A lysine sits beside a stretch of nonpolar strand residues on the target, a bacterial molybdenum-pterin binding domain-containing protein. A 66-residue minibinder lays two helices across this site. Every structure and binding change described here is computed, not measured.

Target sequence: MKISARNQFPGKIKFIRTGAVNDEIVISISPDQDIVAIITESSTQNLRLTEGAEVFALIKASSIVMATDVDGLVFSARNQLTGTITEVSKGAVNSEVVMDAGNNVKISAVVTNTSFDNLGLATGVKATAIFKASSVIVAAKA

Starting binder: SLAEQEAEQENNISDMQEILAGLRQQKAEETSAMRRRGVRELIRMMMRALRVFQADLAEVRRRAAQ

Each variant is built on the template, meaning the best design so far.

## Variant 1: E8L

E8, in the binder's first helix, hydrogen-bonds to target S134. It would seem that E8L leaves predicted affinity much higher, and this variant becomes the template. The leucine rests against target I38, I39 and S134, while binder Q9 gains contacts with target T40 and S43. A nonpolar side chain probably suits the two isoleucines better than a carboxylate does.

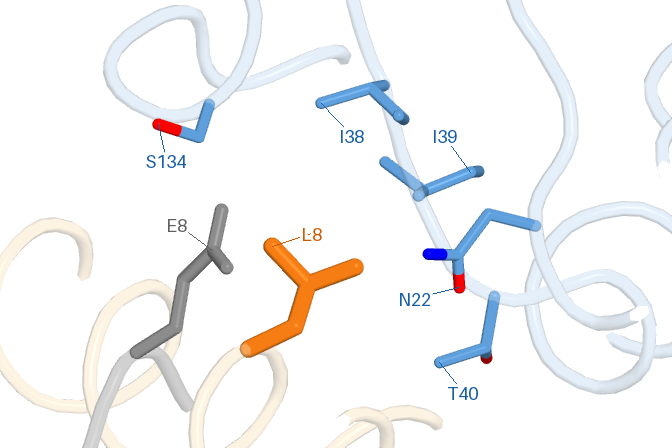
E8L, with the old side chain in gray, the new in orange, and target residues including I38, I39 and S134 in blue. Each close-up shows one of several predicted models, with close polar atoms joined by dashes; only those that persist from model to model count as bonds in the text.

## Variant 2: L8V, Q26H, A49I

L8 lies on target I38, I39 and S134, Q26 hydrogen-bonds to target Q8, and A49, in the second helix, grazes target L47 and V138. The three changes render the modelled binder far less sticky. It cannot be placed reliably on the target, so contacts cannot show which change is responsible.

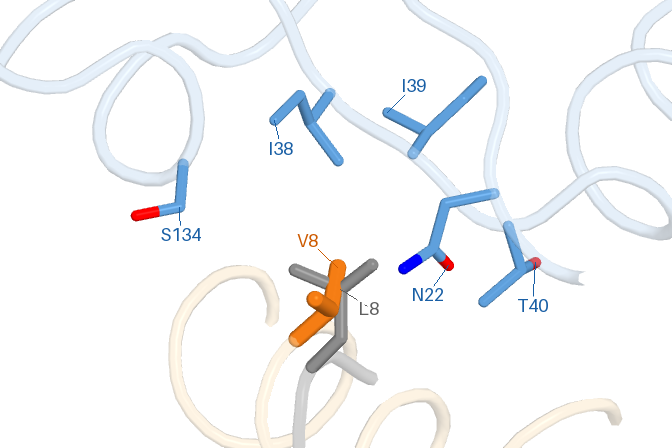
L8V beside target I38, I39, T40 and S134.

## Variant 3: Q26T, A49M

Q26 meets target M1 and Q8, while A49 sits at the edge of target L47 and V138. With threonine and methionine in their places, the binder is predicted to fall far short of the template. Its placement is again uncertain. Methionine may be too large for the space, though the shorter threonine could also lose the bond to target Q8.

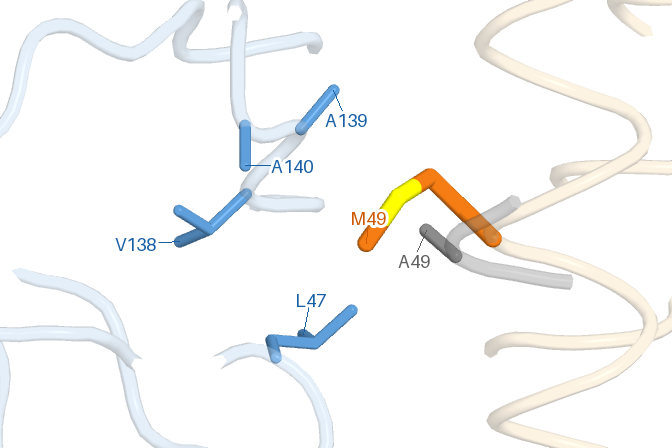
A49M near target L47, V138, A139 and A140.

## Variant 4: A49K

Here only A49 changes, trading its methyl group near target L47 and V138 for a long, charged chain. A49K leaves computed affinity much lower. No dependable bound arrangement emerges. Isoleucine, methionine and lysine have each accompanied this result, which suggests that position 49 has little room, although only lysine is tested alone.

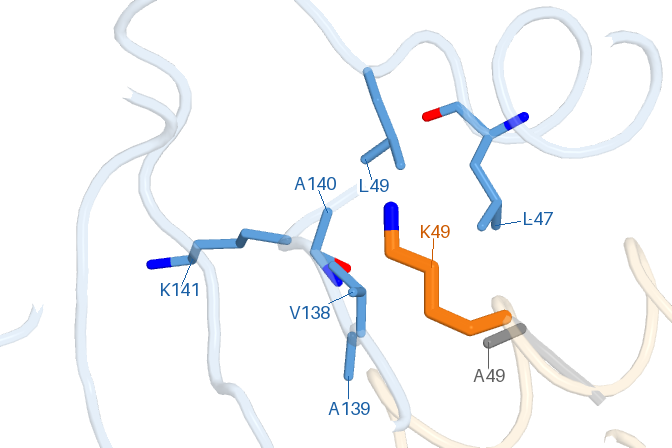
A49K laid onto the template's pose, near target L47, V138, A139 and A140.

## Variant 5: L8Y, N12R, L23Y

Along the first helix, L8 contacts target I38, I39 and S134, N12 contacts target I137, and L23 contacts target A5. Enlarging all three makes the binder far less sticky in the prediction. Crowding is plausible, but the complex is too uncertain to locate it.

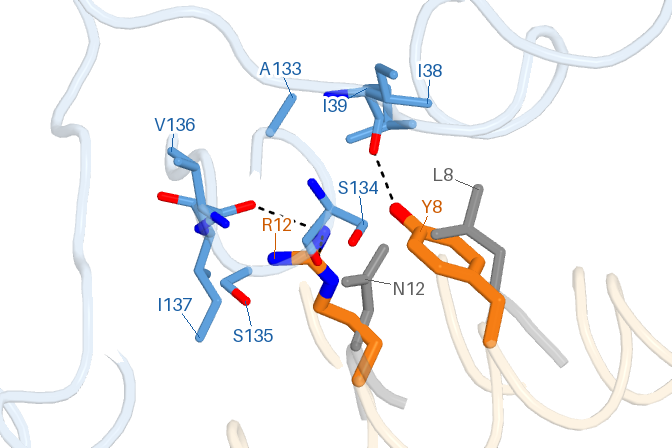
L8Y and N12R near target I38, I39, S134 and I137.

## Variant 6: Q9L, M46L

Q9 touches target T40 and hydrogen-bonds to target S43, while M46, in the second helix, covers target L58, I137 and A139. With both leucines in place, the binder is expected to outbind the template, and both changes carry forward. L9 keeps the contact with T40, and L46 keeps only that with L58. Binder N12 gains a hydrogen bond to the backbone of target S134, and binder F53 reaches target L47. The less flexible leucines may seat the helices better, but neither can be credited separately.

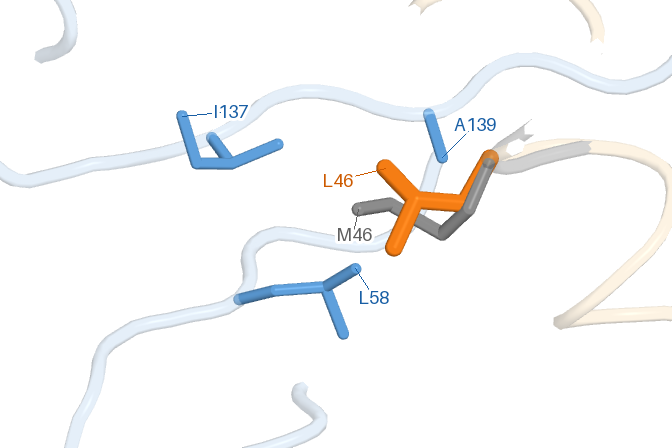
M46L beside target L58, I137 and A139.

## Variant 7: E4T, M16G, E18D

In the first helix, E4 brushes target V21, M16 leans on target I137, and E18 forms a salt bridge with the site's lysine, K60. Together the changes leave predicted affinity much higher, giving a new template.

D18 keeps the salt bridge with a shorter chain, while T4 and G16 only skim target N22 and I137, respectively. Binder I19 now reaches target I59 and binder Q26 reaches target R6, although binder N12 loses its new hydrogen bond. Smaller side chains may let the helix settle closer, but their individual shares are unknown.

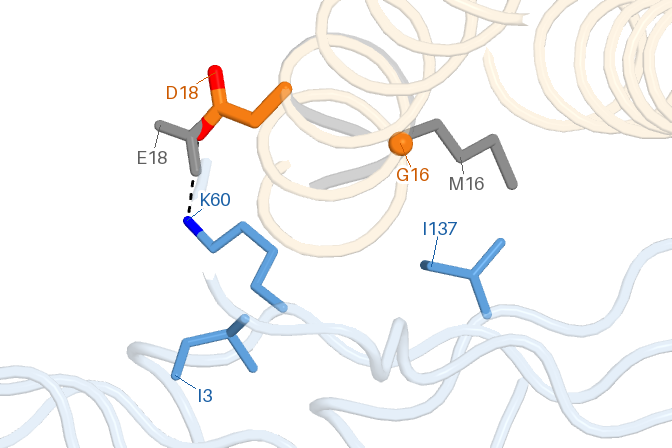
E18D and M16G with target I3, K60 and I137.

## Variant 8: I19A

Binder I19 nestles among target L58, I59, K60 and I137. Cutting it back to alanine renders the modelled binder less sticky. A19 retains only a faint contact with L58. The lost nonpolar packing probably outweighs a new salt bridge between binder E29 and target R6.

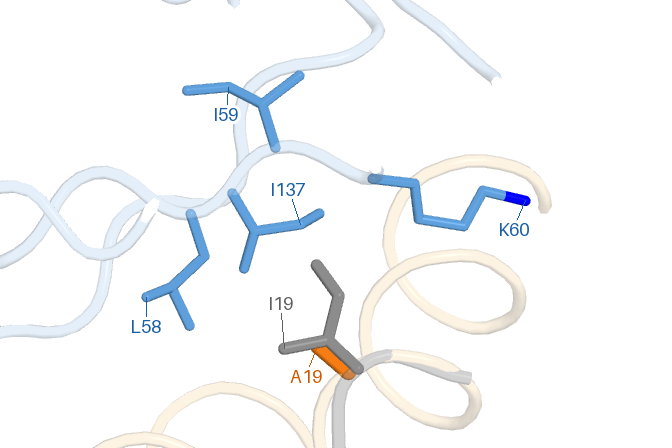
I19A among target L58, I59, K60 and I137.

## Variant 9: N12R, R48I

N12 rests on target I137, and binder R48 lies loosely near target N46, L47 and A140 to A142. With both changes, the binder is predicted to underperform the template by a wide margin. R12 hydrogen-bonds to the backbone of target I38, S134 and V136, while I48 hardly reaches target L47. Binder D15 and I19 both lose target I137. The arginine may make its bonds at the cost of its neighbors' packing, though R48I could contribute.

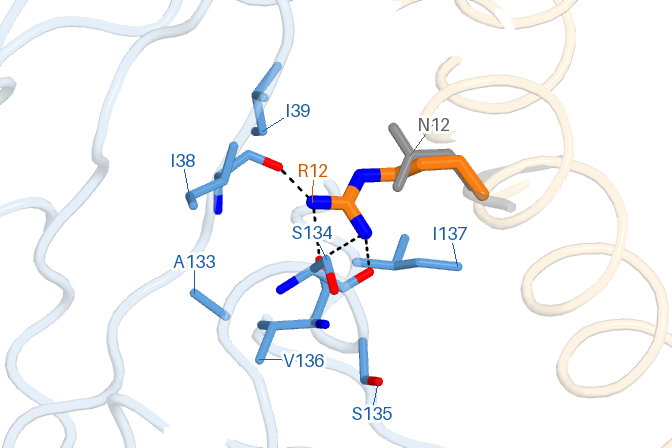
N12R near target I38, S134, V136 and I137.

## Variant 10: N12Y, Q26G, V52I

N12 touches target I137, Q26 engages target R6 and Q8, and V52 sits against target N46 and L47. This combination leaves computed affinity much lower. Y12 hydrogen-bonds to the backbone of target I38 and I39, but binder I19 again loses target I137. G26 makes no lasting contact, whereas I52 keeps valine's partners. Bulk at position 12 and the missing glutamine are the likelier causes.

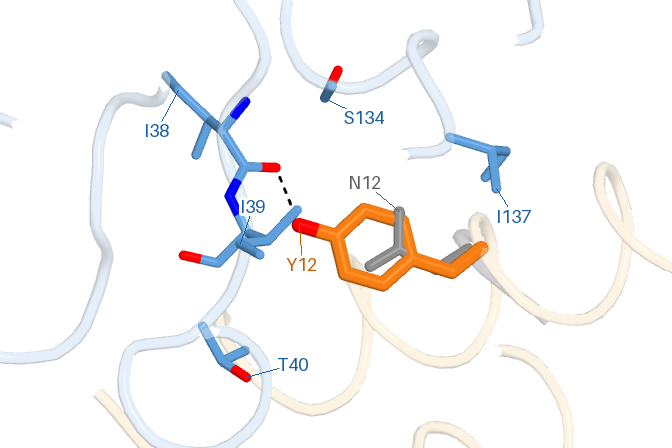
N12Y near target I38, I39 and I137.

## Variant 11: Q5W, N12L

Q5 lies against target V21 and T40, and N12 against target I137. The two nonpolar replacements make the binder less sticky in the prediction. W5 keeps only V21. L12 adds target I39, yet binder L8 loses target I38, and binder D15 and I19 lose target I137. This recurring loss suggests that larger residues at position 12 displace the helix, though no variant changes that position alone.

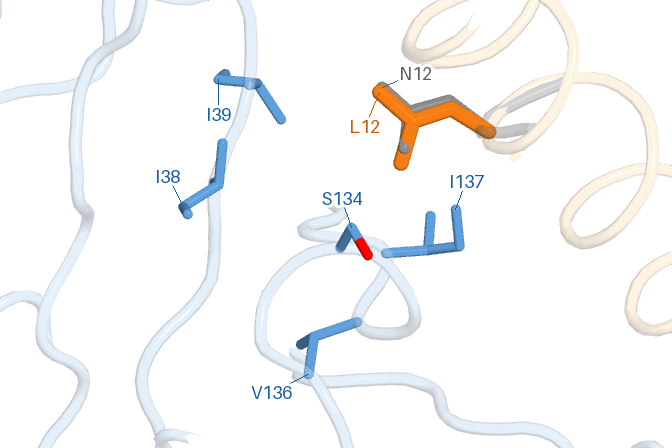
N12L beside target I38, I39 and I137.

## Variant 12: L9M, D18N, A49G

L9 contacts target T40, D18 pairs with target K60, and A49 lightly meets target L47 and V138. With these changes in place, the binder is expected to trail the template badly. M9 still touches T40, N18 touches K60 without a salt bridge, and G49 only grazes L47. Losing the charge pair may matter, and glycine may loosen the helix, but any of the three changes could be responsible.

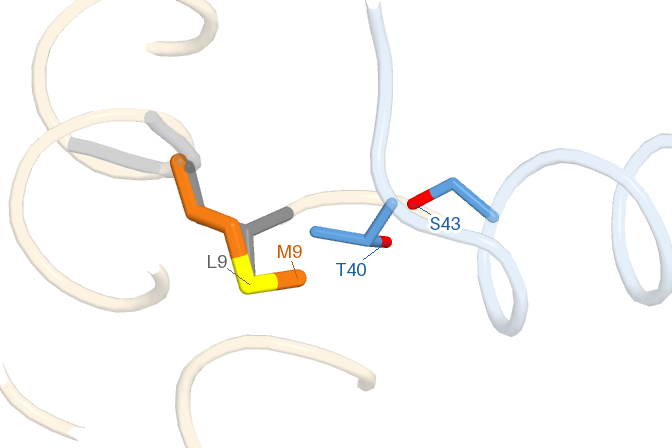
L9M near target T40 and S43.

## Variant 13: V52I

V52, in the second helix, sits against target N46 and L47. It would seem that V52I leaves predicted affinity about where it was, so the template keeps valine. Isoleucine touches the same residues, and its extra carbon apparently adds little. This points toward N12Y or Q26G as the trouble in variant 10.

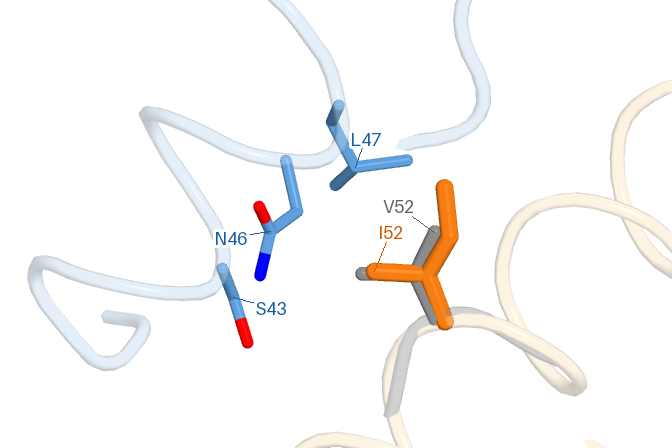
V52I beside target S43, N46 and L47.

## Variant 14: L42S

L42, also in the second helix, fits against target Q8, F56 and L58. Serine renders the modelled binder far less sticky. S42 scarcely reaches Q8 and F56, and the first helix loses contacts too, between I19 and target I137 and between Q26 and target R6. A small polar group probably cannot cover this largely nonpolar patch.

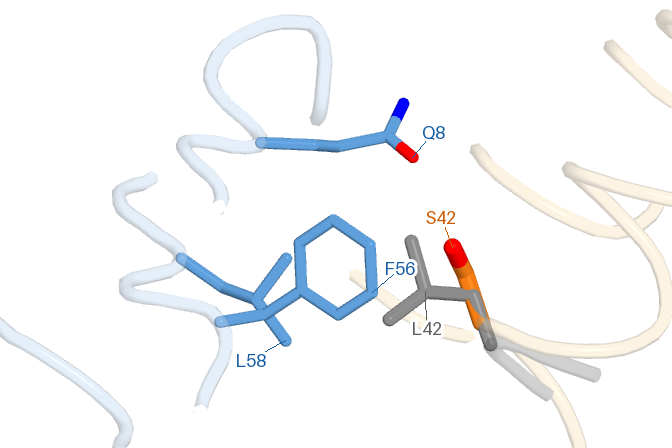
L42S with target Q8, F56 and L58.

## Variant 15: N11I, L46F

N11 hydrogen-bonds to the backbone of target S134, and L46 touches target L58. With both replaced, the binder is predicted to fall well below the template. I11 has no side-chain group to make that bond. F46 extends to target I137, which binder D15 no longer contacts. The missing bond, crowding by the ring, or both could account for the large drop.

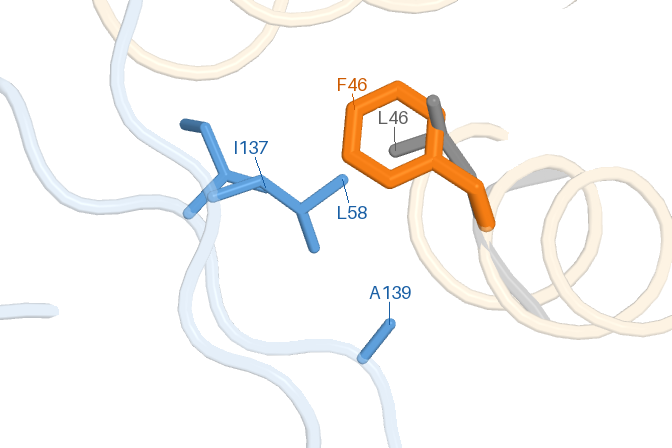
L46F beside target L58, I137 and A139.

## Variant 16: L9M

L9, which rests on target T40, now changes alone. L9M leaves computed affinity much lower. Methionine still touches T40, so the local contacts do not explain the result, although binder I19 loses target I137 and binder Q26 loses target R6. Because this change suffices for a large loss, variant 12 cannot establish that D18N or A49G is harmful.

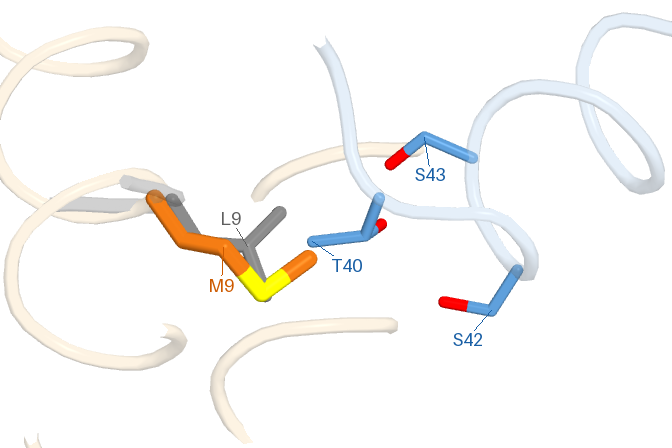
L9M near target T40, S42 and S43.

## Variant 17: D15K, I19V, L23K

D15 forms a salt bridge with target K60, I19 contacts target L58 to K60 and I137, and L23 just reaches target Q8. The changes make the binder far less sticky in the prediction. K15 gives up the bridge and lies on target S135 and I137, while V19 retains only L58. K23 hydrogen-bonds to target Q8 and the backbone of target A5. Reversed charge near K60 and thinner packing plausibly outweigh those bonds.

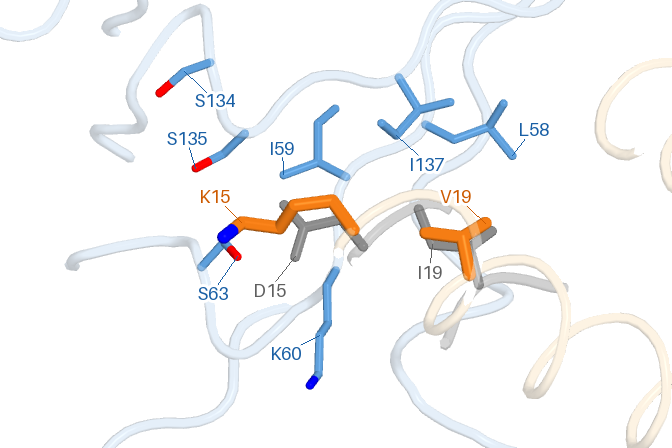
D15K and I19V near target L58, K60, S135 and I137.

## Variant 18: L23R

L23 has only a glancing contact with target Q8. With arginine in place, the binder is expected to underperform the template. R23 hydrogen-bonds to Q8 but brings positive charge close to target R6. Binder Q26 loses its own bond to Q8, and binder N12 loses target I137. The change seems to swap one hydrogen bond for another while adding repulsion.

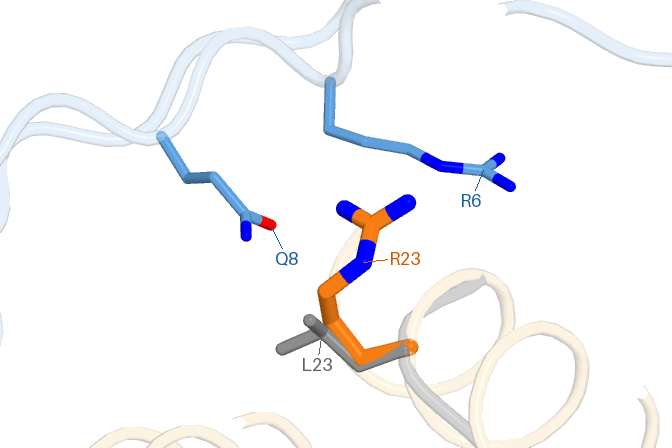
L23R beside target R6 and Q8.

## What this target wants

The best design is variant 7, which carries E4T, E8L, Q9L, M16G, E18D and M46L. It is predicted to bind far better than the start, with a confidently modelled interface.

Final binder: SLATQEALLENNISDGQDILAGLRQQKAEETSAMRRRGVRELIRMLMRALRVFQADLAEVRRRAAQ

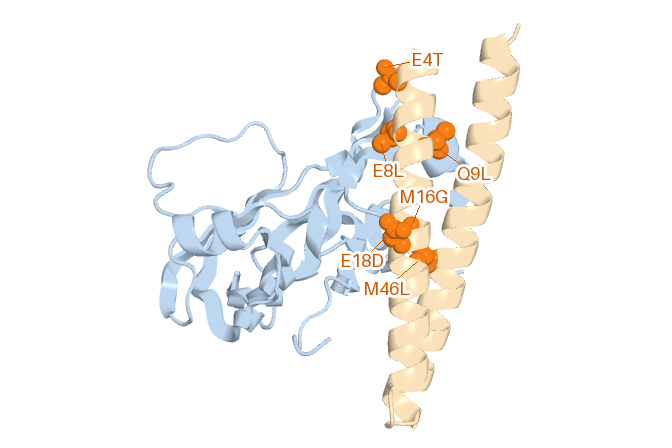
The whole final complex, with the target in pale blue, the binder in pale orange, and side chains that differ from the start as orange spheres.

The predictions favor medium-sized nonpolar side chains over the target's strands. Single changes give the clearest support to binder L8 on target I38 and I39, binder I19 on target L58 to K60 and I137, and binder L42 on target F56 and L58. Position 9, against target T40, prefers leucine to methionine. Binder M45, L46, V52 and F53 extend the packing, and isoleucine serves about as well at position 52.

Around this core, the favored design sets acidic D15 and D18 against target K60. Binder N11, Q26 and D56 supply hydrogen bonds to target S134, to Q8, and to S43 and N46, respectively, though none of these polar residues is tested alone. Compact residues appear preferable at binder positions 12 and 49.

The predictions argue against shrinking binder I19 or L42, adding bulk at positions 12 or 49, and placing positive charge near target R6 or, less certainly, K60. They also suggest that a new hydrogen bond is a poor trade when it disturbs the contacts around it.